Designing a nanobody against an Ada DNA repair metal-binding domain-containing protein

The target is an Ada DNA repair metal-binding domain-containing protein: MFNHLTAPTPPDFALRVLHRAGIPADRYDTYVSLPTAAGPLLVATGHGSVTAAVLRRGTPSLDAFETGHRDRTGRSAIRAVRPGIPGLTTAVRTGRARHLPVRLDTVSAVQADILTAVRAVPPGQLRPVGWILSETHRSGISGDDVRAALLHNPASVLIPTHRVTDDLGVPLDTECPGDAAELLRRDEGIDTAEALTLARDGTRFIGSDTTRIFCLPTCAHARRITGPHRVPFGDPADARTAGYRPCKVCRPIAA

The starting nanobody, numbered sequentially like the target: EVQLVESGGGLVQPGGSLRLSCAASGFTFSDSIMAWFRQAPGKEREGVSGISISTGRTYYADSVKGRFTISSDNAKNTVYLQMNSLRPEDTAVYYCARFEIELEGGRYSLKHIYWGKGTLVTVSS

The predicted pose of the binder on its target:
């Protein structure tokens, strides 16, 4: 066991040795460290897909990350200079990672479907558990299944569990360590204090009295509604009785 | 319980020679790629030399080619690094490493890299 040697494996030499020894590149993963608002993210790739993403602050060392990766996936991870798939650096920087190939074979099929729905939440926006359930398109699951899946996310940041809330709009616990989820939300322009105020007031939706459309509060359309024209709703039935229709972009209620 | 124990480090003058040894135990030696890495103060660990035990193929960083020679004694499960024409920039802690190679489904794969505790080499007047 490598116990006190904290320096990582130098990237170019180990890869060159493996290549010259005839070890195919598809027999191991590589990983890089990429910056985020919550500190460095260690992102592993193999066979053209992301196989893990772990915030550095959530692991005691690079050696611990590598050991944990092998234990979870059955594959060794070697530090590399360059990302192993195209678009990875941009996706981490922008928070727009929905179309990256991500392997979810180390979680249950139910959790994989739920986490896939979570990937649909845009940067800068929040979605409640009920929205995630609807987007999962799977019968027989509950909000408790969503909450469990948020804690078993193998690809932190890339699967944006920090954008998921309870049905009142309060952010849920995730796999993110410490205050990492809040740092990620803040970087994306999500106002958590406003979200908590809306939840305290019972406001789940924001309508426009000029368009008669109601949205989730963080929807881009809702953000453009000027103060005099913003109409809070707690119950979608009240919005519909008042002649409002649901936004087709954020789809604030199940179809 | 893989164990890699380096020895042979010490103080040497520029132009001198040292021979490092790495005694290995706790694994099948013939299935390994063995390597030497080094880390100078304030720098990242860098690869120096490697050897595939099964094929005898050797690898060298450009900075040490022609000066350093890696070899193995497979009967003793030991890897050596002969360092000649030493320079002050060779000063570092030298680490033995084992690349664990496994045949899985007819193809070789890397399972893990194990590290020794290191041995200090100082090249100074």
């Amino acid at each position: 066991m490598f116990n006190h040697l904290t320096a990582p494996t130098p990237p170019d030499f180990a890869l060159r040795v493996l290549h010259r020894a005839g070890i195919p590149a598809d027999r191991y993963d590589t990983y890089v460290s990429l910056p985020t608002a919550a500190g460095p993210l260690l992102v592993a790739t193999g066979h053209g897909s992301v196989t893990a993403a772990v915030l550095r602050r959530g692991t005691p060392s690079l050696d611990a990350f590598e050991t944990g990766h092998r234990d979870r996936t059955g594959r060794s991870a070697i530090r590399a200079v360059r990302p192993g798939i195209p678009g990875l650096t941009t996706a981490v920087r922008t928070g727009r990672a929905r179309h990256l190939p991500v392997r979810l074979d180390t979680v249950s099929a139910v959790q994989a479907d739920i986490l896939t729905a979570v990937r649909a939440v845009p940067p800068g926006q929040l979605r409640p558990v009920g929205w995630i359930l609807s987007e999962t398109h799977r019968s027989g699951i509950s909000g408790d299944d969503v909450r469990a899946a948020l804690l078993h996310n193998p690809a932190s940041v890339l699967i944006p569990t920090h954008r998921v809330t309870d049905d009142l709009g309060v952010p849920l616990d995730t796999e993110c360590p410490g205050d990492a989820a809040e740092l990620l939300r803040r970087d994306e322009g999500i106002d958590t204090a406003e979200a908590l105020t809306l939840a305290r007031d019972g406001t789940r939706f924001i309508g426009s009295d000029t368009t008669r459309i109601f949205c989730l509060p963080t929807c881009a359309h809702a953000r453009r509604i000027t103060g005099p024209h913003r109409v809070p709703f707690g119950d979608p039935a009240d919005a519909r009785t008042a002649g409002y229709r649901p936004c087709k972009v954020c789809r604030p209620i199940a179809a | 319980e893989v164990q890699l124990v380096e020895s042979g480090g010490g103080l040497v003058q520029p132009g001198g020679s040292l021979r490092l040894s790495c005694a290995a135990s706790g694994f099948t030696f013939s299935d390994s790629i063995m390597a030497w890495f080094r880390q100078a103060p304030g720098k990242e660990r860098e690869g120096v030399s490697g050897i595939s035990i099964s094929t005898g193929r050797t690898y060298y960083a450009d900075s040490v080619k022609g000066r350093f020679t890696i070899s193995s004694d497979n009967a003793k499960n030991t890897v050596y690094l002969q360092m000649n024409s030493l320079r002050p920039e060779d000063t570092a802690v030298y680490y033995c490493a084992r690349f664990e190679i496994e045949l899985e489904g007819g193809r070789y794969s890397l399972k893990h890299i194990y590290w020794g505790k290191g041995t200090l080499v100082t090249v100074s007047s």

All structures and binding outcomes here are computed predictions, not measurements.

1. The first mutant changes L to F at position 110, in the binder's CDR3. L110 rests against the target's L18, Y28, S76 and I78, and its backbone hydrogen-bonds to S76. The F110 variant is predicted to bind far more strongly, and it becomes the best design so far. The ring keeps the same partners and the backbone bond, so the contacts alone don't explain the gain. Its shape may suit this largely hydrophobic patch better than leucine's does.

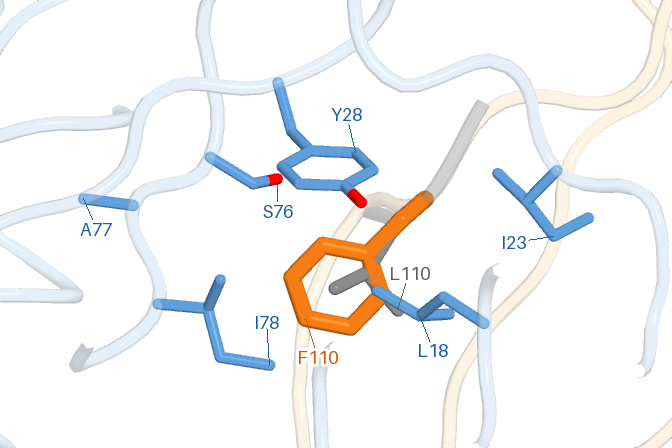
L to F at position 110 near the target's L18, Y28, S76 and I78, with the old side chain gray, the new one orange and target residues blue. Throughout, dashed lines are the polar contacts of just the one model drawn; a bond that most other predictions lack is treated as absent in the text.

2. Next comes R to Y at position 107 in CDR3. R107 touches the target's P24 and forms a salt bridge with D26, but also sits near the positive R27. With this mutation, the binder's predicted hold is essentially unchanged, and R107 stays. Y107 only grazes R27, while the binder's H112 gains a hydrogen bond to the target's D63. Losing an attraction and a repulsion together may roughly cancel out.

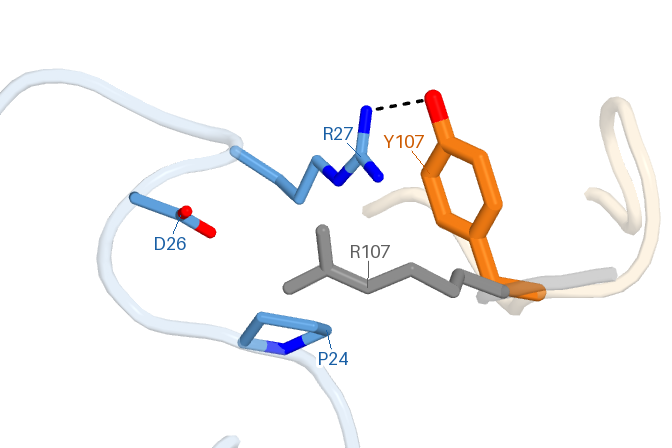
R to Y at position 107, beside the target's P24, D26 and R27.

3. This mutant pairs F to D at position 99 with K to N at position 111, both in CDR3. F99 lies against the target's helical A14, V17 and L18, and K111 makes backbone hydrogen bonds to its R70 and S76. Binding drops sharply, per the model, and neither mutation is kept. The nanobody can no longer be placed reliably, so there are no new contacts to read. Aspartate would be a poor match for that greasy helix face, but the loss could come from either change.

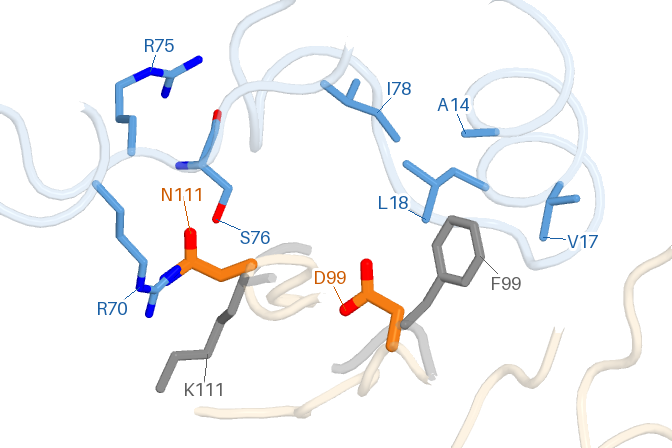
F to D at position 99 and K to N at position 111, laid onto the earlier pose, with the target's A14, V17, L18, R70 and S76.

4. Two changes are made to the binder: G to I at position 50 in CDR2, and F to Y at position 110. G50 just brushes the target's F13, and F110 occupies the patch around L18 and Y28. The predicted outcome is a decline, so the pair is dropped. I50 reaches the target's F13 and V17, and Y110 keeps the old contacts, but the binder's I33 leaves A21, Y59 leaves V17 and R107 loses its salt bridge. Added bulk may be nudging the interface out of place, though this mutant can't say which residue is responsible.

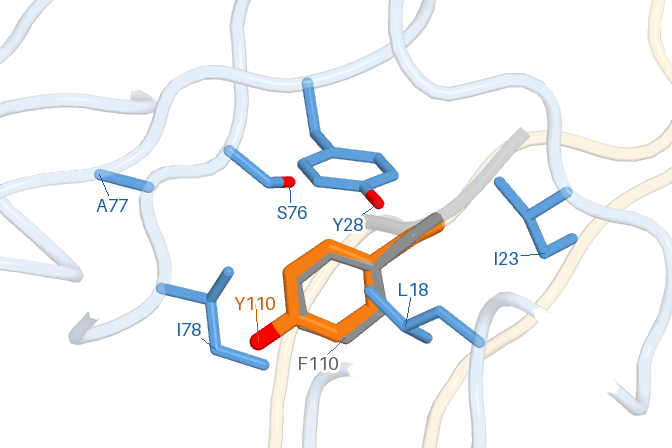
F to Y at position 110, among the target's L18, Y28, S76 and I78.

5. Now K to L at position 111 is tested alone. K111 bonds to the target's R70 and S76 through its backbone. The mutation is predicted to destabilize the complex severely, and it is discarded. Again, no trustworthy binding arrangement emerges. Leucine has the same backbone groups, so those bonds don't explain the loss. The lysine side chain may help hold CDR3 in shape, which would also fit the result with asparagine.

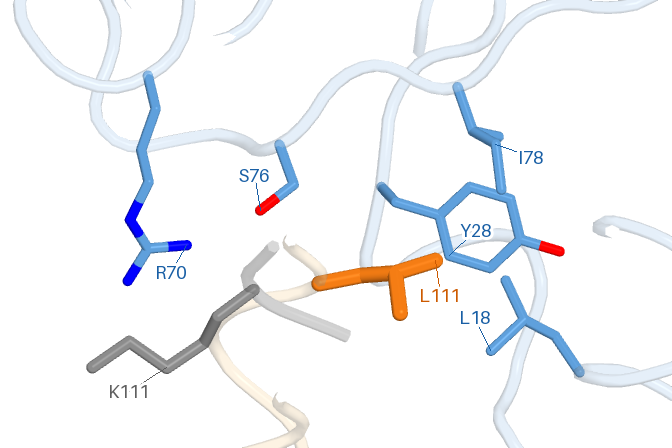
K to L at position 111, laid onto the earlier pose, near the target's R70, S76 and I78.

6. Here the CDR3 mutations are E to A at position 100 and Y to R at position 108. E100 has no consistent target partner, and Y108 leans on the target's I23. This variant is predicted to bind more strongly, and both mutations join the best design so far. A100 still makes no lasting contact. R108 keeps I23 and adds a hydrogen bond to the backbone of the target's A21, although the binder's I33 leaves A21 and F110 loses its bond to S76. Arginine suits the free carbonyls at a helix end, but removing the glutamate could matter too.

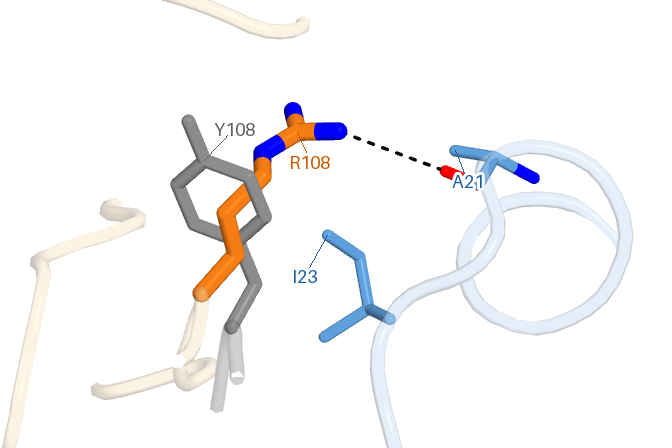
Y to R at position 108, next to the target's A21 and I23.

7. The next mutation is F to I at position 110, where the ring touches the target's L18, Y28, S76 and I78. With isoleucine, the modelled hold is about the same, and F110 remains. I110 keeps L18 and Y28 and restores the backbone bond to S76, but falls short of I78. Elsewhere, the binder's I33 gains V17 while R107 loses its salt bridge. A ring is apparently not essential here, and shape may count for more than size, since isoleucine weighs the same as the original leucine.

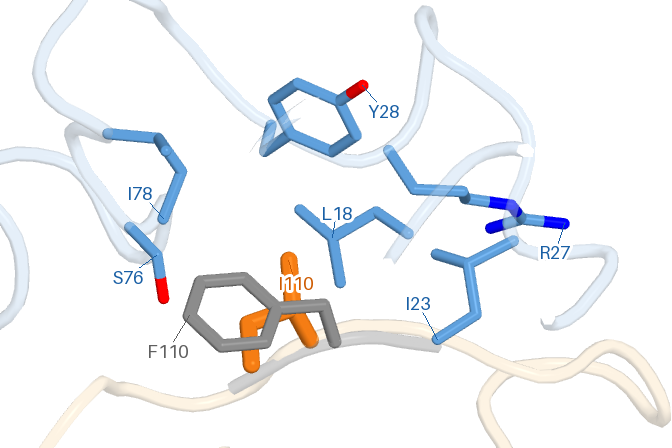
F to I at position 110, with the target's L18, Y28, S76 and I78.

8. This mutant combines E to G at position 104, F to Y at position 110 and H to F at position 112, all in CDR3. E104 holds the target's R27 by a salt bridge and a backbone hydrogen bond, F110 sits in its hydrophobic patch, and H112 rests on the target's R70. Binding falls steeply, per the model, and the set is rejected. The nanobody shifts position, leaving G104 and Y110 skimming R70 and F112 against A14. Salt bridges from the binder's E44 to R79 and R107 to D26 also disappear. Losing the R27 anchor may free the loop to move, but no single mutation can be blamed.

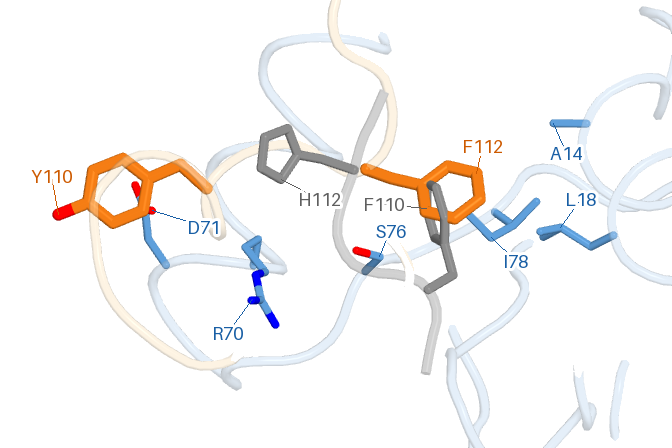
F to Y at position 110 and H to F at position 112, with the old binder laid onto the new pose near the target's A14, L18, R70 and I78.

9. One change is made: H to R at position 112, where histidine lies against the target's R70. The expected outcome for binding is no real change, so H112 stays for now. R112 also lies against R70, bringing two positive charges together. Arginines can stack their flat ends, which may offset the repulsion.

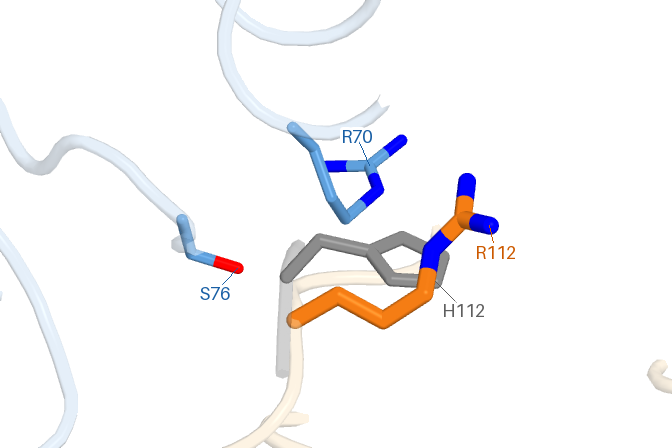
H to R at position 112, beside the target's R70 and S76.

10. Next, I to L at position 101 in CDR3 accompanies F to Y at position 110. I101 touches the target's I23, and F110 touches L18, Y28, S76 and I78. The pair leaves the modelled complex about as stable as before and is not adopted. Both new residues keep their predecessors' partners, though the binder's H112 slips off R70. Tyrosine seems tolerable at 110, which points toward the accompanying mutations in mutants 4 and 8.

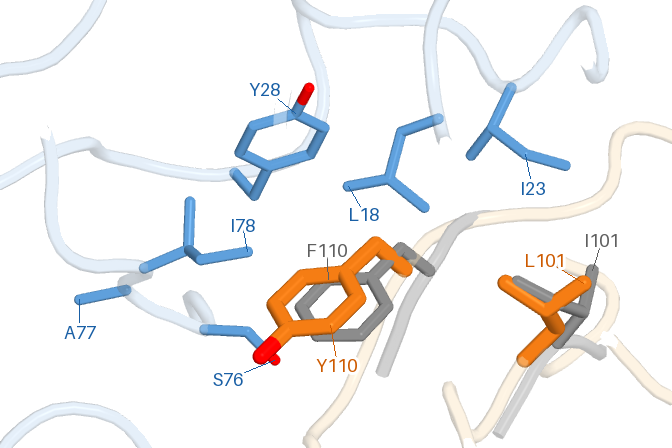
F to Y at position 110 and I to L at position 101, with the target's L18, I23, Y28, S76 and I78.

11. This mutant has S to V at position 109 in CDR3. S109 makes only glancing contact with the target's I23 and R27. The variant is expected to bind about as strongly, and the best design so far stands. V109 settles against R27, and the binder's Y60 gains a backbone hydrogen bond to R16, while E104 loses its backbone bond to R27. These gains and losses may balance.

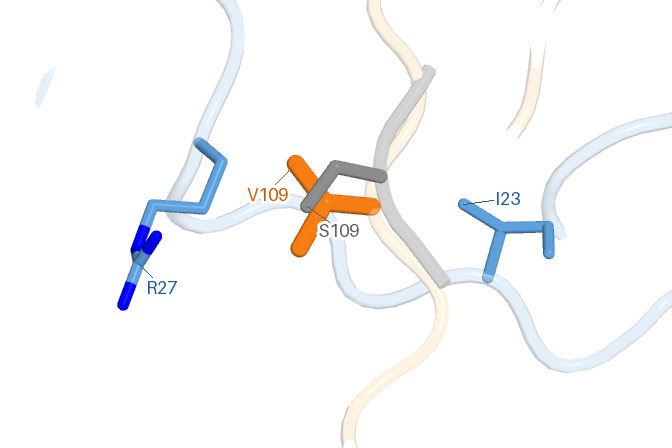
S to V at position 109, near the target's I23 and R27.

12. Then comes I to F at position 113 in CDR3, where isoleucine hardly reaches the target's A14. With phenylalanine, the predicted hold is much the same, so I113 stays for now. F113 brushes A14 and I78, and the Y60 backbone bond to R16 appears again. The ring's contact is probably too light to add much.

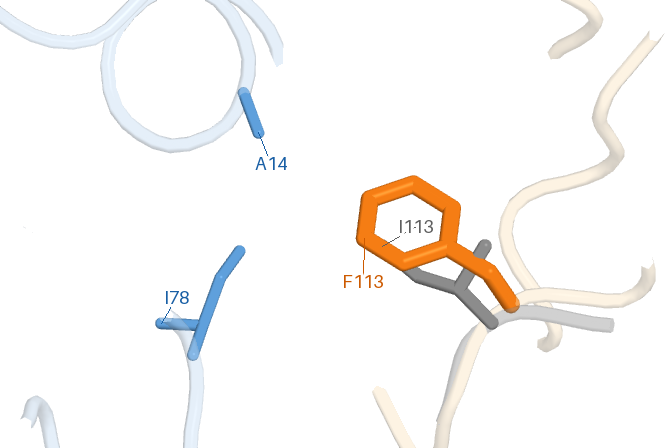
I to F at position 113, with the target's A14 and I78.

13. This mutant joins R to Y at position 107 with I to H at position 113. R107 touches the target's P24 and pairs with D26, close to R27, while I113 skims A14. Binding drops a long way, per the model, and both mutations are left behind. Y107 now lies on R27, H113 meets I78, and F110 regains its backbone bond to S76, none of which explains so large a loss. Since Y107 was neutral in an earlier background, suspicion falls on polar histidine beside hydrophobic I78, or on the combination.

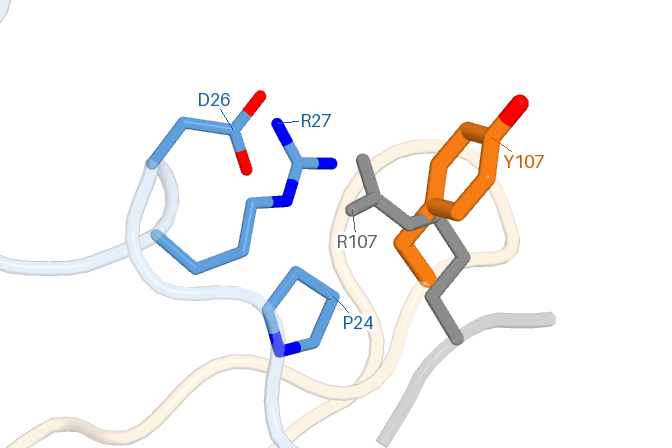
R to Y at position 107, alongside the target's P24, D26 and R27.

14. Three changes are made: I to T at position 101, E to R at position 104 and F to L at position 110. I101 contacts the target's I23, E104 pairs with R27, and F110 covers the patch from L18 to I78. The computed outcome is a decline, and none is kept. T101 and L110 retain their partners, but R104 only grazes R27 and G74, and the binder's R108 loses its bond to A21. Reversing the charge removes a salt bridge, and leucine undoes the first mutant's change, so both plausibly contribute.

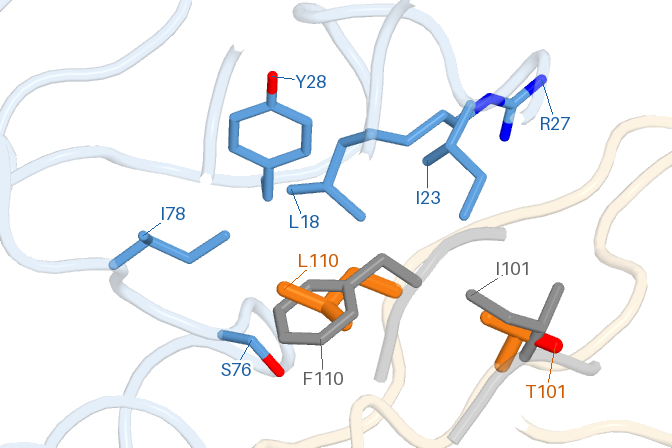
F to L at position 110 and I to T at position 101, among the target's L18, I23, R27, Y28 and I78.

15. This mutant brings together S to V at position 109, H to R at position 112 and I to F at position 113. S109 lightly touches the target's I23 and R27, H112 rests on R70, and I113 brushes A14. The trio is predicted to stabilize the complex, and it becomes the best design so far. V109 lies against R27, R112 against R70, and F113 now sits firmly on I78. The binder's I33 gains V17, while E44 trades its salt bridge with R79 for simple contact and E104 loses its backbone bond. Each mutation was neutral alone, so small packing gains may be adding up.

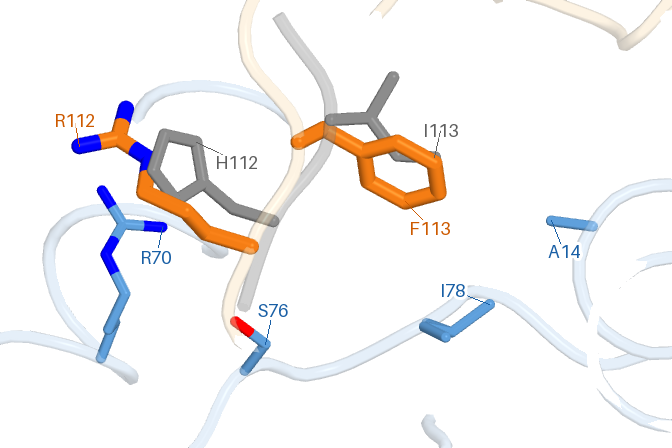
H to R at position 112 and I to F at position 113, with the target's A14, R70, S76 and I78.

16. Here the mutation is Y to L at position 59 in CDR2. Y59 spans the target's helical F13, V17 and R20. The variant is predicted to bind less strongly, and Y59 is retained. L59 keeps F13 and R20 and picks up R16, but both it and the binder's I33 lose V17. The broad tyrosine ring likely covers this helix face better.

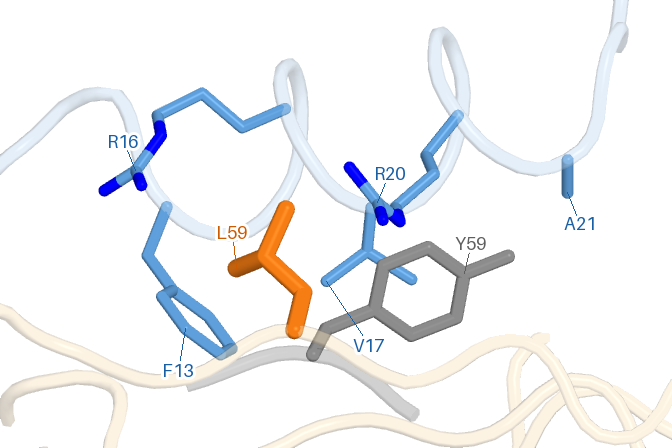
Y to L at position 59, against the target's F13, R16, V17 and R20.

The best design overall is mutant 15, which is predicted to bind far better than the start, with a confidently modelled interface. It carries A100, R108, V109, F110, R112 and F113.

Its sequence is: EVQLVESGGGLVQPGGSLRLSCAASGFTFSDSIMAWFRQAPGKEREGVSGISISTGRTYYADSVKGRFTISSDNAKNTVYLQMNSLRPEDTAVYYCARFAIELEGGRRVFKRFYWGKGTLVTVSS

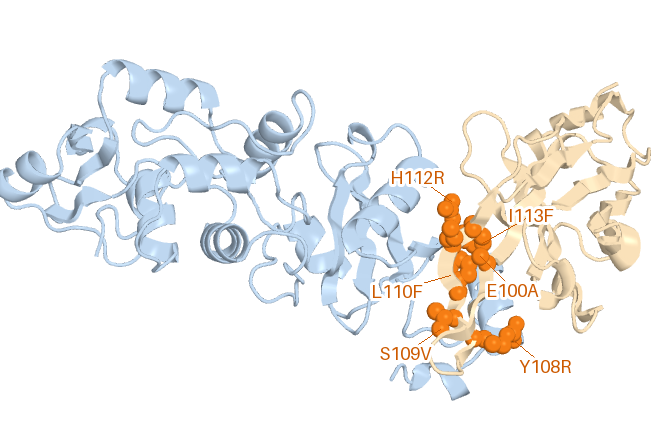
The whole final complex, with the target pale blue, the binder pale orange and side chains that differ from the start as orange spheres.

The predictions favor a binder that covers the target's hydrophobic surface, mostly with CDR3. Position 110 should meet the target's L18, Y28 and I78 with phenylalanine, though isoleucine and tyrosine also appear acceptable and leucine does worse. Along the target helix from F13 to A21, the binder's Y59 beats leucine, with I33, F37 and F99 supplying further nonpolar contact. Isoleucine or leucine at 101 suits the target's I23.

Around that core, the favored design keeps K111, whose backbone bonds to the target's S76, and an acidic E104 facing R27. R108 bonds to the backbone of A21 and helps in company with A100, while V109, R112 and F113 help only as a group. The salt bridge from R107 to the target's D26 looks dispensable on its own.

The clearest thing to avoid is replacing K111. The predictions also discourage aspartate at 99, isoleucine at 50, glycine or arginine at 104 and histidine at 113, though each was tested only alongside other mutations.